The target is a DUF6291 domain-containing protein from Ruminococcus, possibly a single domain of it: MKKPKGFFTYFHHSAMINHLTDEQAGRLYKALLRYGDEEIETDFEDDRTCALAFIVLKGEVDLNFERYAEACENRSKAAKEREAKKRKICKKA

The starting design is a 66-residue minibinder: SEAERQKAKRFVRRLIRIFMQREREQKQFLIDLGPGPDERRKLMSIVDLIASQAIKEKREELRALN

This is the structural model for those sequences.
């Protein structure tokens, strides 16, 4: 299973983050890192606003990972095609 | 190549659809949360802003592939 070493934080996230307290933002950041790294979803049962922010931002993490997986697949396919072409040339030699 | 360009366009269109569906789900979650009217308006605006900015970026990417 391939996954990236991180995810992007975008400037348009700032409206959500600035709505939160520093403590909420800290909890959210740790939760997002745990989600991306360990695939663990944090239950913000005690803070429904953090729950909403987590749902919104982990969706962005998911799409970052999906875009990464697509890029990796494309590079792997291109490499296999180049290698197959080299082998075909070598057989003719 | 044209084939690679068309594949990239299909992928970006799929991302736009995913963002739109996720925004609907996020708005439903917010409705179910039941905040007061002022907080609901503010959070709804934030959810819409985040989704619209993400979709705008994907639409710009789509146009660049034309």
């Amino acid at each position: 299973m391939k996954k990236p070493k991180g995810f992007f934080t975008y400037f348009h996230h700032s409206a959500m983050i600035n709505h939160l307290t520093d403590e909420q933002a800290g909890r959210l950041y740790k939760a997002l890192l745990r989600y991306g790294d360990e695939e663990i979803e944090t239950d913000f049962e005690d803070d429904r606003t953090c729950a909403l922010a987590f749902i919104v931002l982990k969706g962005e993490v998911d799409l970052n990972f999906e875009r990464y997986a697509e890029a990796c697949e494309n590079r792997s396919k291109a490499a296999k095609e180049r290698e197959a072409k080299k082998r075909k040339i070598c057989k003719k030699a | 190549s044209e084939a690679e360009r068309q594949k990239a366009k299909r992928f970006v269109r799929r991302l736009i659809r995913i963002f739109m569906q996720r925004e609907r789900e996020q708005k439903q979650f917010l409705i179910d949360l039941g905040p007061g009217p002022d907080e609901r308006r503010k959070l709804m605006s934030i959810v819409d802003l985040i989704a619209s900015q993400a979709i705008k970026e994907k639409r710009e990417e789509l146009r660049a592939l034309n």

The site is a helical surface that includes target His12 to His19 and a longer stretch from target Arg48 to Glu81. It mixes hydrophobic side chains with charged ones, and the binder lays two helices, joined by a loop, against it. All structures and outcomes here are computed predictions that have not been checked by experiment. Each candidate is compared with the parent sequence, meaning the best design up to that point.

The first candidate combines Phe11 to Tyr with Val12 to Asp in binder helix 1. Phe11 rests against target Glu66, Arg67 and Glu70, while Val12 only grazes that arginine. The pair ranks lower, and the model cannot place the binder with confidence. An added hydroxyl and a negative charge may be unwelcome near the target's glutamates, though either edit could be responsible.

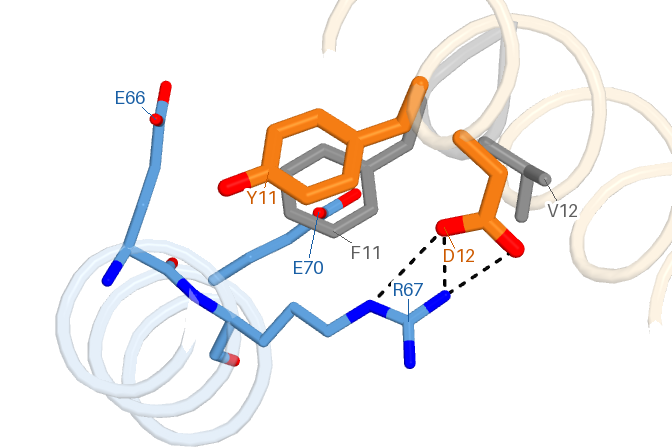
Phe11 to Tyr and Val12 to Asp, with old side chains in gray, new ones in orange, and target Glu66, Arg67 and Glu70 in blue. Only one of the repeated predictions is pictured each time, with dashes for its possible hydrogen bonds; the text goes by what most predictions agree on, which may be fewer bonds.

Next come Lys7 to Arg and Leu30 to Ile, at opposite ends of helix 1. Lys7 forms a salt bridge with target Glu70 but sits near the like-charged target Lys77, and Leu30 hardly reaches target Leu52. This candidate is predicted to bind better and becomes the parent sequence. Arg7 gives up the salt bridge and stays near target Lys77, while Ile30 settles against target Leu52. Binder Val47 loses contact with that leucine, as does binder Ile50 with target Met16. A closer fit at position 30 is a plausible reason, but the two edits are not tested separately.

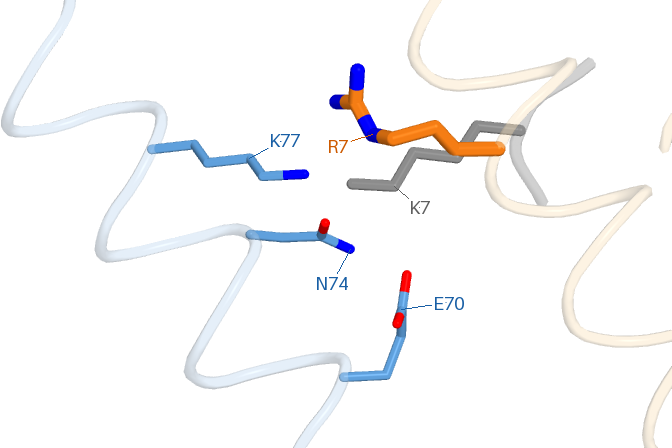
Lys7 to Arg, with target Glu70, Asn74 and Lys77.

Glu61 to Trp changes a helix 2 residue that forms a salt bridge with target Arg67. The calculation strongly disfavors it. The tryptophan lies against the arginine, and elsewhere binder Arg22 loses its salt bridge to target Asp62. Contact with an aromatic ring seems a poor substitute for charge pairing.

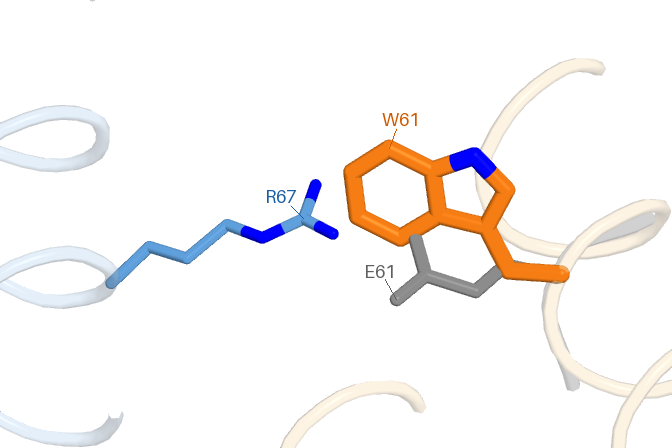
Glu61 to Trp, with target Arg67.

Glu61 to Leu replaces the same partner of target Arg67 with a smaller hydrophobic residue. It ranks far lower, with no reliable binding geometry. Since two quite different shapes both fare badly, the missing negative charge is the likely common cause.

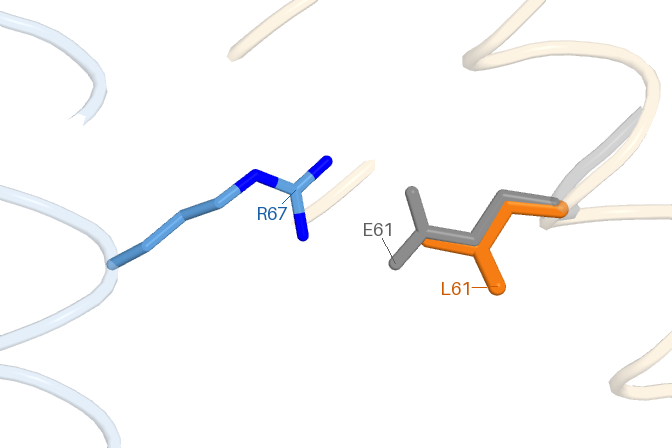
Glu61 to Leu, overlaid on the parent's pose beside target Arg67.

Arg22 to Ile and Gln26 to Met make the middle of helix 1 more hydrophobic. Arg22 lies over target Gly59, hydrogen bonds to its backbone and pairs with target Asp62, while Gln26 touches target Val56. The result is a much poorer predicted binder whose placement is uncertain. Isoleucine can supply neither of the arginine's polar interactions, which may explain the drop, although Met26 could contribute.

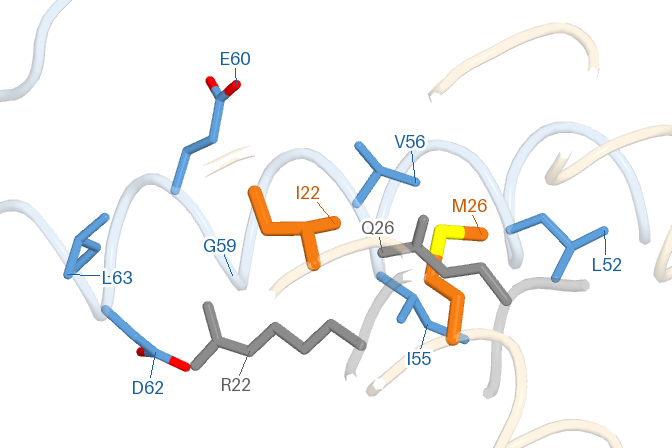
Arg22 to Ile and Gln26 to Met, with target residues including Val56, Gly59 and Asp62.

Another helix 1 pair is Arg14 to Tyr with Gln26 to Val. In the parent sequence, Arg14 makes a salt bridge to target Glu66 and Gln26 meets target Val56. Together the edits are predicted to impair binding severely, and no dependable pose emerges. Both the lost charge and the shorter reach of valine are reasonable suspects.

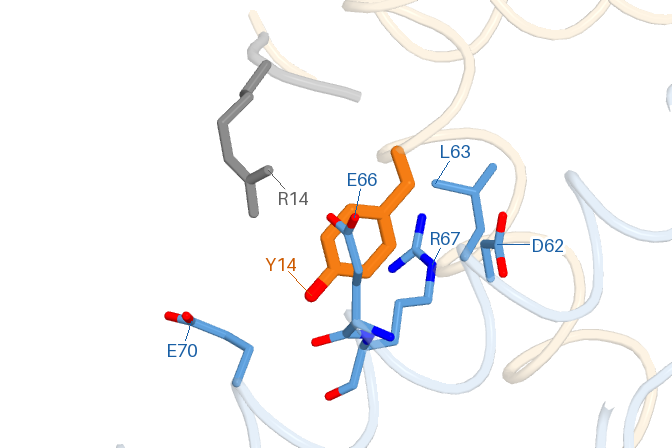
Arg14 to Tyr, overlaid on the parent's pose among target Asp62, Leu63, Glu66, Arg67 and Glu70.

Ile46 to Val trims one carbon from a helix 2 side chain that nestles against target Ala15, Met16 and His19. This candidate ranks far lower. The model gives no trustworthy contacts to inspect, but the full length of isoleucine may be needed to fill this patch.

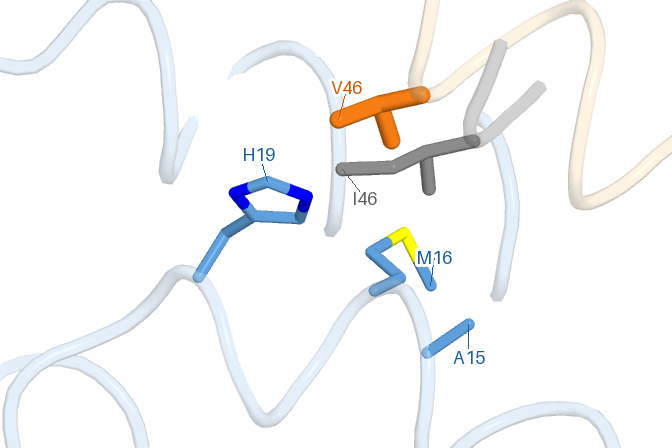
Ile46 to Val, with target Ala15, Met16 and His19.

Pro35 to Phe alters the binder's loop, where the proline has no consistent contact with the target. The calculation strongly favors the edit, and it is carried forward. Phe35 leans on target Arg48, and binder Leu33 and Gly34 gain backbone hydrogen bonds to the same residue. The ring probably offers the arginine a broad surface, while removing proline may let the loop turn its backbone toward the target.

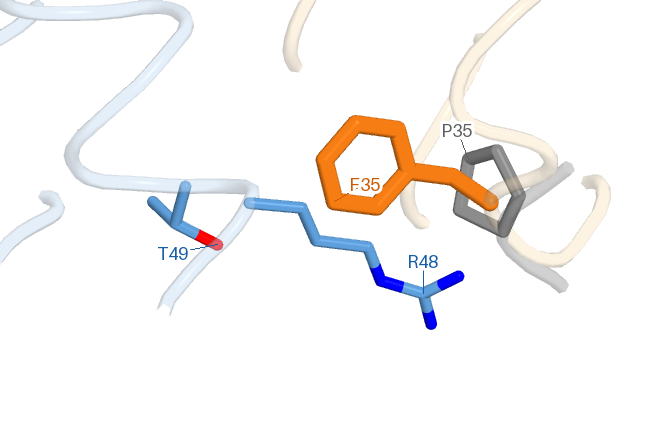
Pro35 to Phe, with target Arg48 and Thr49.

Leu33 to Trp and Phe35 to Met change the end of helix 1 and the loop. Both old side chains touch target Arg48, and Leu33 also makes a backbone hydrogen bond to it. This candidate is predicted to bind much worse. Trp33 spreads across target Arg48, Thr49 and Leu52, but Met35 finds no lasting partner, and the hydrogen bonds from binder positions 33 and 34 disappear. The extra packing, here and along the helices, apparently cannot replace the loop's hold on the arginine.

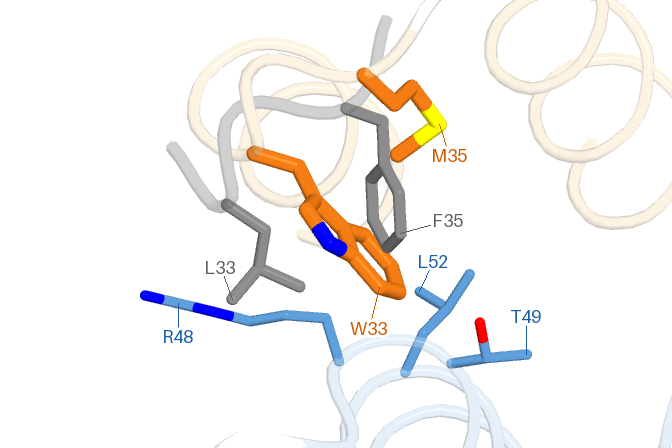
Leu33 to Trp and Phe35 to Met, with target Arg48, Thr49 and Leu52.

Gln6 to Arg comes with Phe29 to Ala, both in helix 1. Gln6 has no regular target partner, whereas Phe29 covers target Ala51, Leu52 and Ile55. The candidate ranks about the same, so the parent sequence stays. Arg6 remains unengaged and Ala29 only brushes target Leu52 and Ile55. However, binder Leu33 and Phe35 now reach target Leu52, and Phe35 also meets target Thr49, so these neighbors may compensate for the missing ring.

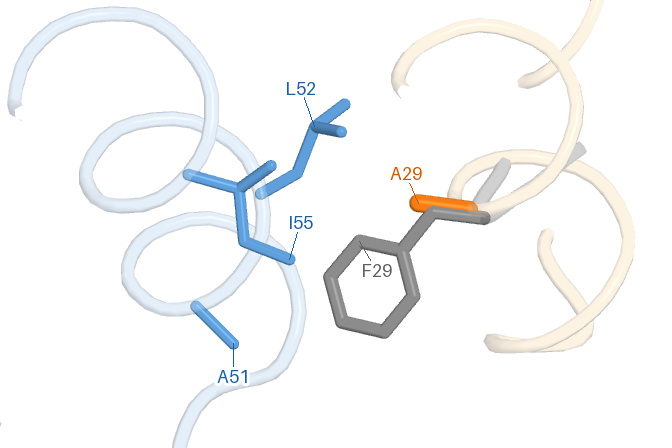
Phe29 to Ala, with target Ala51, Leu52 and Ile55.

Ile46 to Val is now tried in the parent sequence that carries Phe35, where the isoleucine still contacts target Ala15, Met16 and His19. It is again a far poorer predicted binder. Val46 keeps the alanine and methionine contacts but falls short of the histidine. Binder Glu39 also loses its hydrogen bond to target His19, and binder Glu61 its salt bridge to target Arg67. This suggests that a small packing gap can affect how the whole of helix 2 sits.

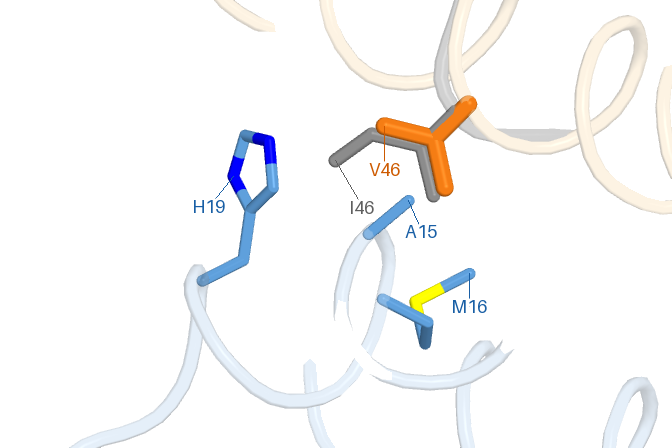
Ile46 to Val, beside target Ala15, Met16 and His19.

Phe19 to Tyr adds a hydroxyl to a helix 1 ring that rests on target Leu63. Predicted binding is essentially unchanged, and the edit is not kept. Tyr19 retains the leucine contact and both touches and hydrogen bonds to target Glu60. Binder Ile18 and Arg22 gain contact with target Leu63 as binder Leu15 loses it. The new bond may only repay the cost of stripping water from the polar groups.

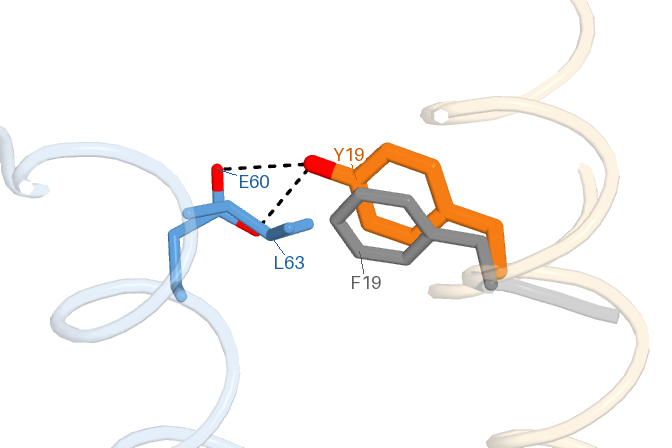
Phe19 to Tyr, with target Glu60 and Leu63.

Leu43 to His changes a helix 2 residue that sits against target Leu52. It is strongly disfavored by the calculation. His43 still touches the leucine, but binder Glu39 loses its hydrogen bond to target His19 and several helix 1 contacts shift. A flat, polar ring is probably a poor match for this hydrophobic spot.

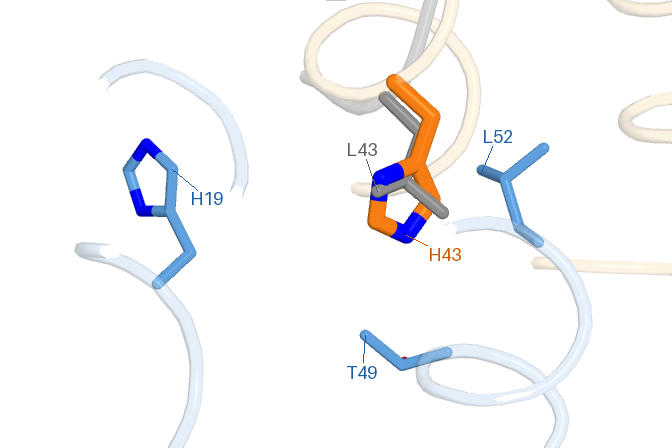
Leu43 to His, with target His19, Thr49 and Leu52.

One position earlier, Lys42 to His replaces a side chain that lies along target His19. The candidate is predicted to bind worse. His42 keeps that contact, while binder Phe35 gains target Thr49 and binder Ile50 loses target Val56. The flexible lysine may fit more easily, but the contacts give no clear explanation.

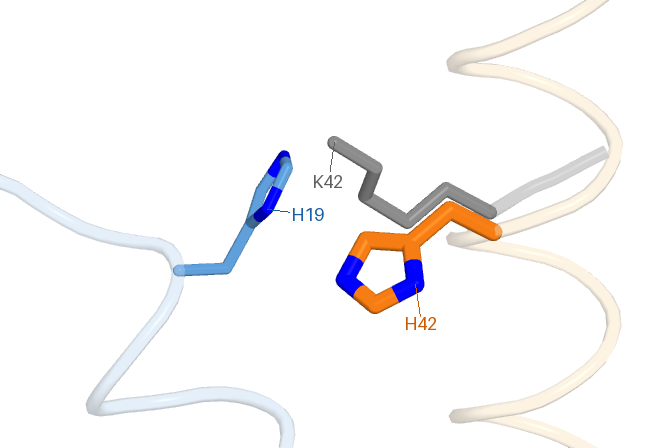
Lys42 to His, with target His19.

Phe19 to Lys and Gln26 to Ala alter helix 1 residues that touch target Leu63 and Val56, respectively. The pair ranks far lower. Lys19 keeps the leucine contact and forms a salt bridge with target Glu60, while Ala26 only skims target Leu52, Ile55 and Val56. The gap left at position 26 could outweigh the new charge pair, or the lysine itself could be costly to bury.

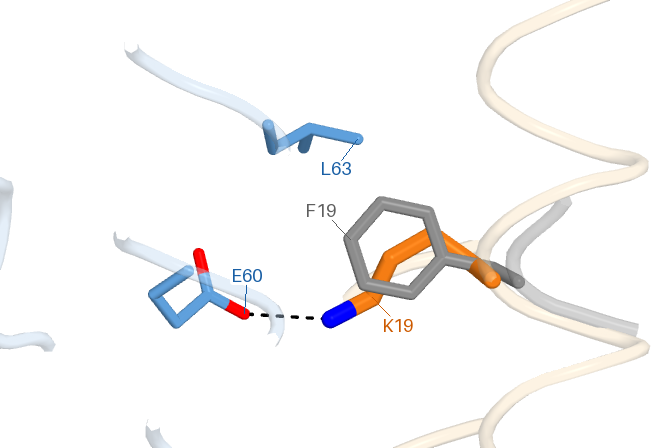
Phe19 to Lys, with target Glu60 and Leu63.

Phe19 to Gln swaps the same ring on target Leu63 for a neutral amide. This edit is predicted to improve binding and joins the parent sequence. Gln19 lets go of the leucine and hydrogen bonds to target Glu60, and binder Leu15 moves from target Leu63 to target Arg67. Tyrosine also bonds to that glutamate without a gain, so the benefit may come from making the bond with a slimmer, more flexible side chain.

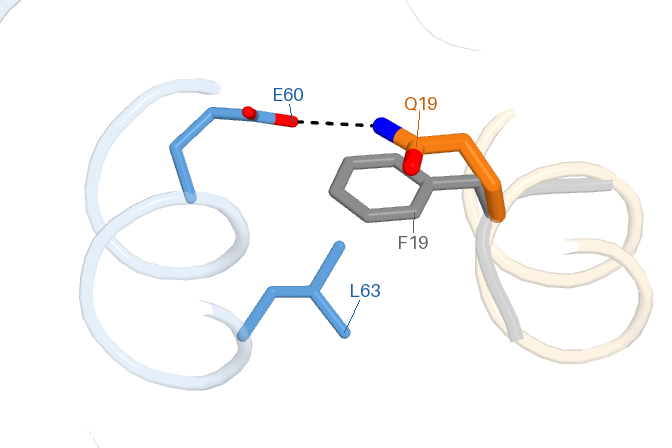
Phe19 to Gln, with target Glu60 and Leu63.

Arg22 to His and Leu43 to Ser place one edit in each helix. Arg22 engages target Gly59 and Asp62, and Leu43 contacts target Leu52. The candidate is predicted to bind much worse, and the model settles on no convincing arrangement. Histidine lacks arginine's reach and dependable charge, and serine offers little hydrophobic surface, so either or both may be to blame.

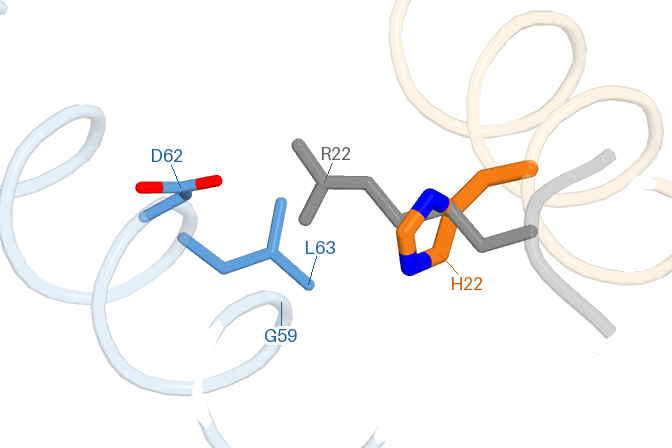
Arg22 to His, overlaid on the parent's pose with target Gly59, Asp62 and Leu63.

The best design of the series carries Lys7 to Arg, Phe19 to Gln, Leu30 to Ile and Pro35 to Phe. It ranks far higher than the start, and its interface is predicted with confidence.

Its sequence is: SEAERQRAKRFVRRLIRIQMQREREQKQFIIDLGFGPDERRKLMSIVDLIASQAIKEKREELRALN

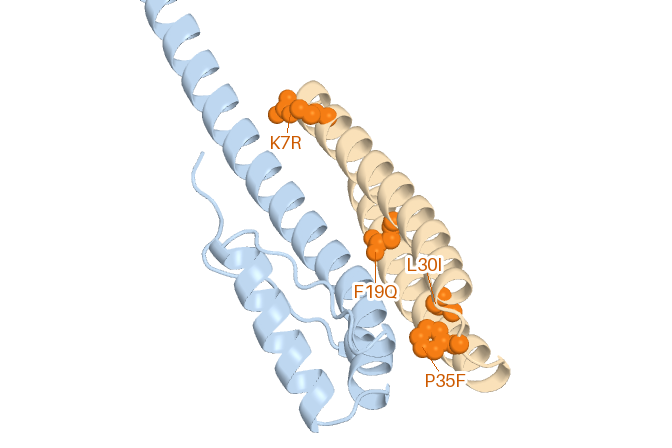
The final complex, with the target in pale blue, the binder in pale orange and the side chains that differ from the start as orange spheres.

For a binder to this target, the predictions favor well-fitted hydrophobic side chains at the center of the interface. That means Ile46 against target Ala15, Met16 and His19, and Leu43 against target Leu52, possibly helped by Ile30. In the loop they favor Phe35 on target Arg48, supported by backbone hydrogen bonds from binder residues 33 and 34. The ring of binder Phe29 appears more dispensable once that loop is in place.

Along the charged part of the site, the predictions favor an acid at binder position 61 for target Arg67 and a neutral amide at position 19 for target Glu60. Binder Phe11, Arg14, Arg22 and Gln26 also look worth keeping, although the evidence for them comes only from paired edits. The calculation disfavors shortening Ile46, putting histidine at binder position 42 or 43, and trading the salt bridge of Glu61 for hydrophobic bulk.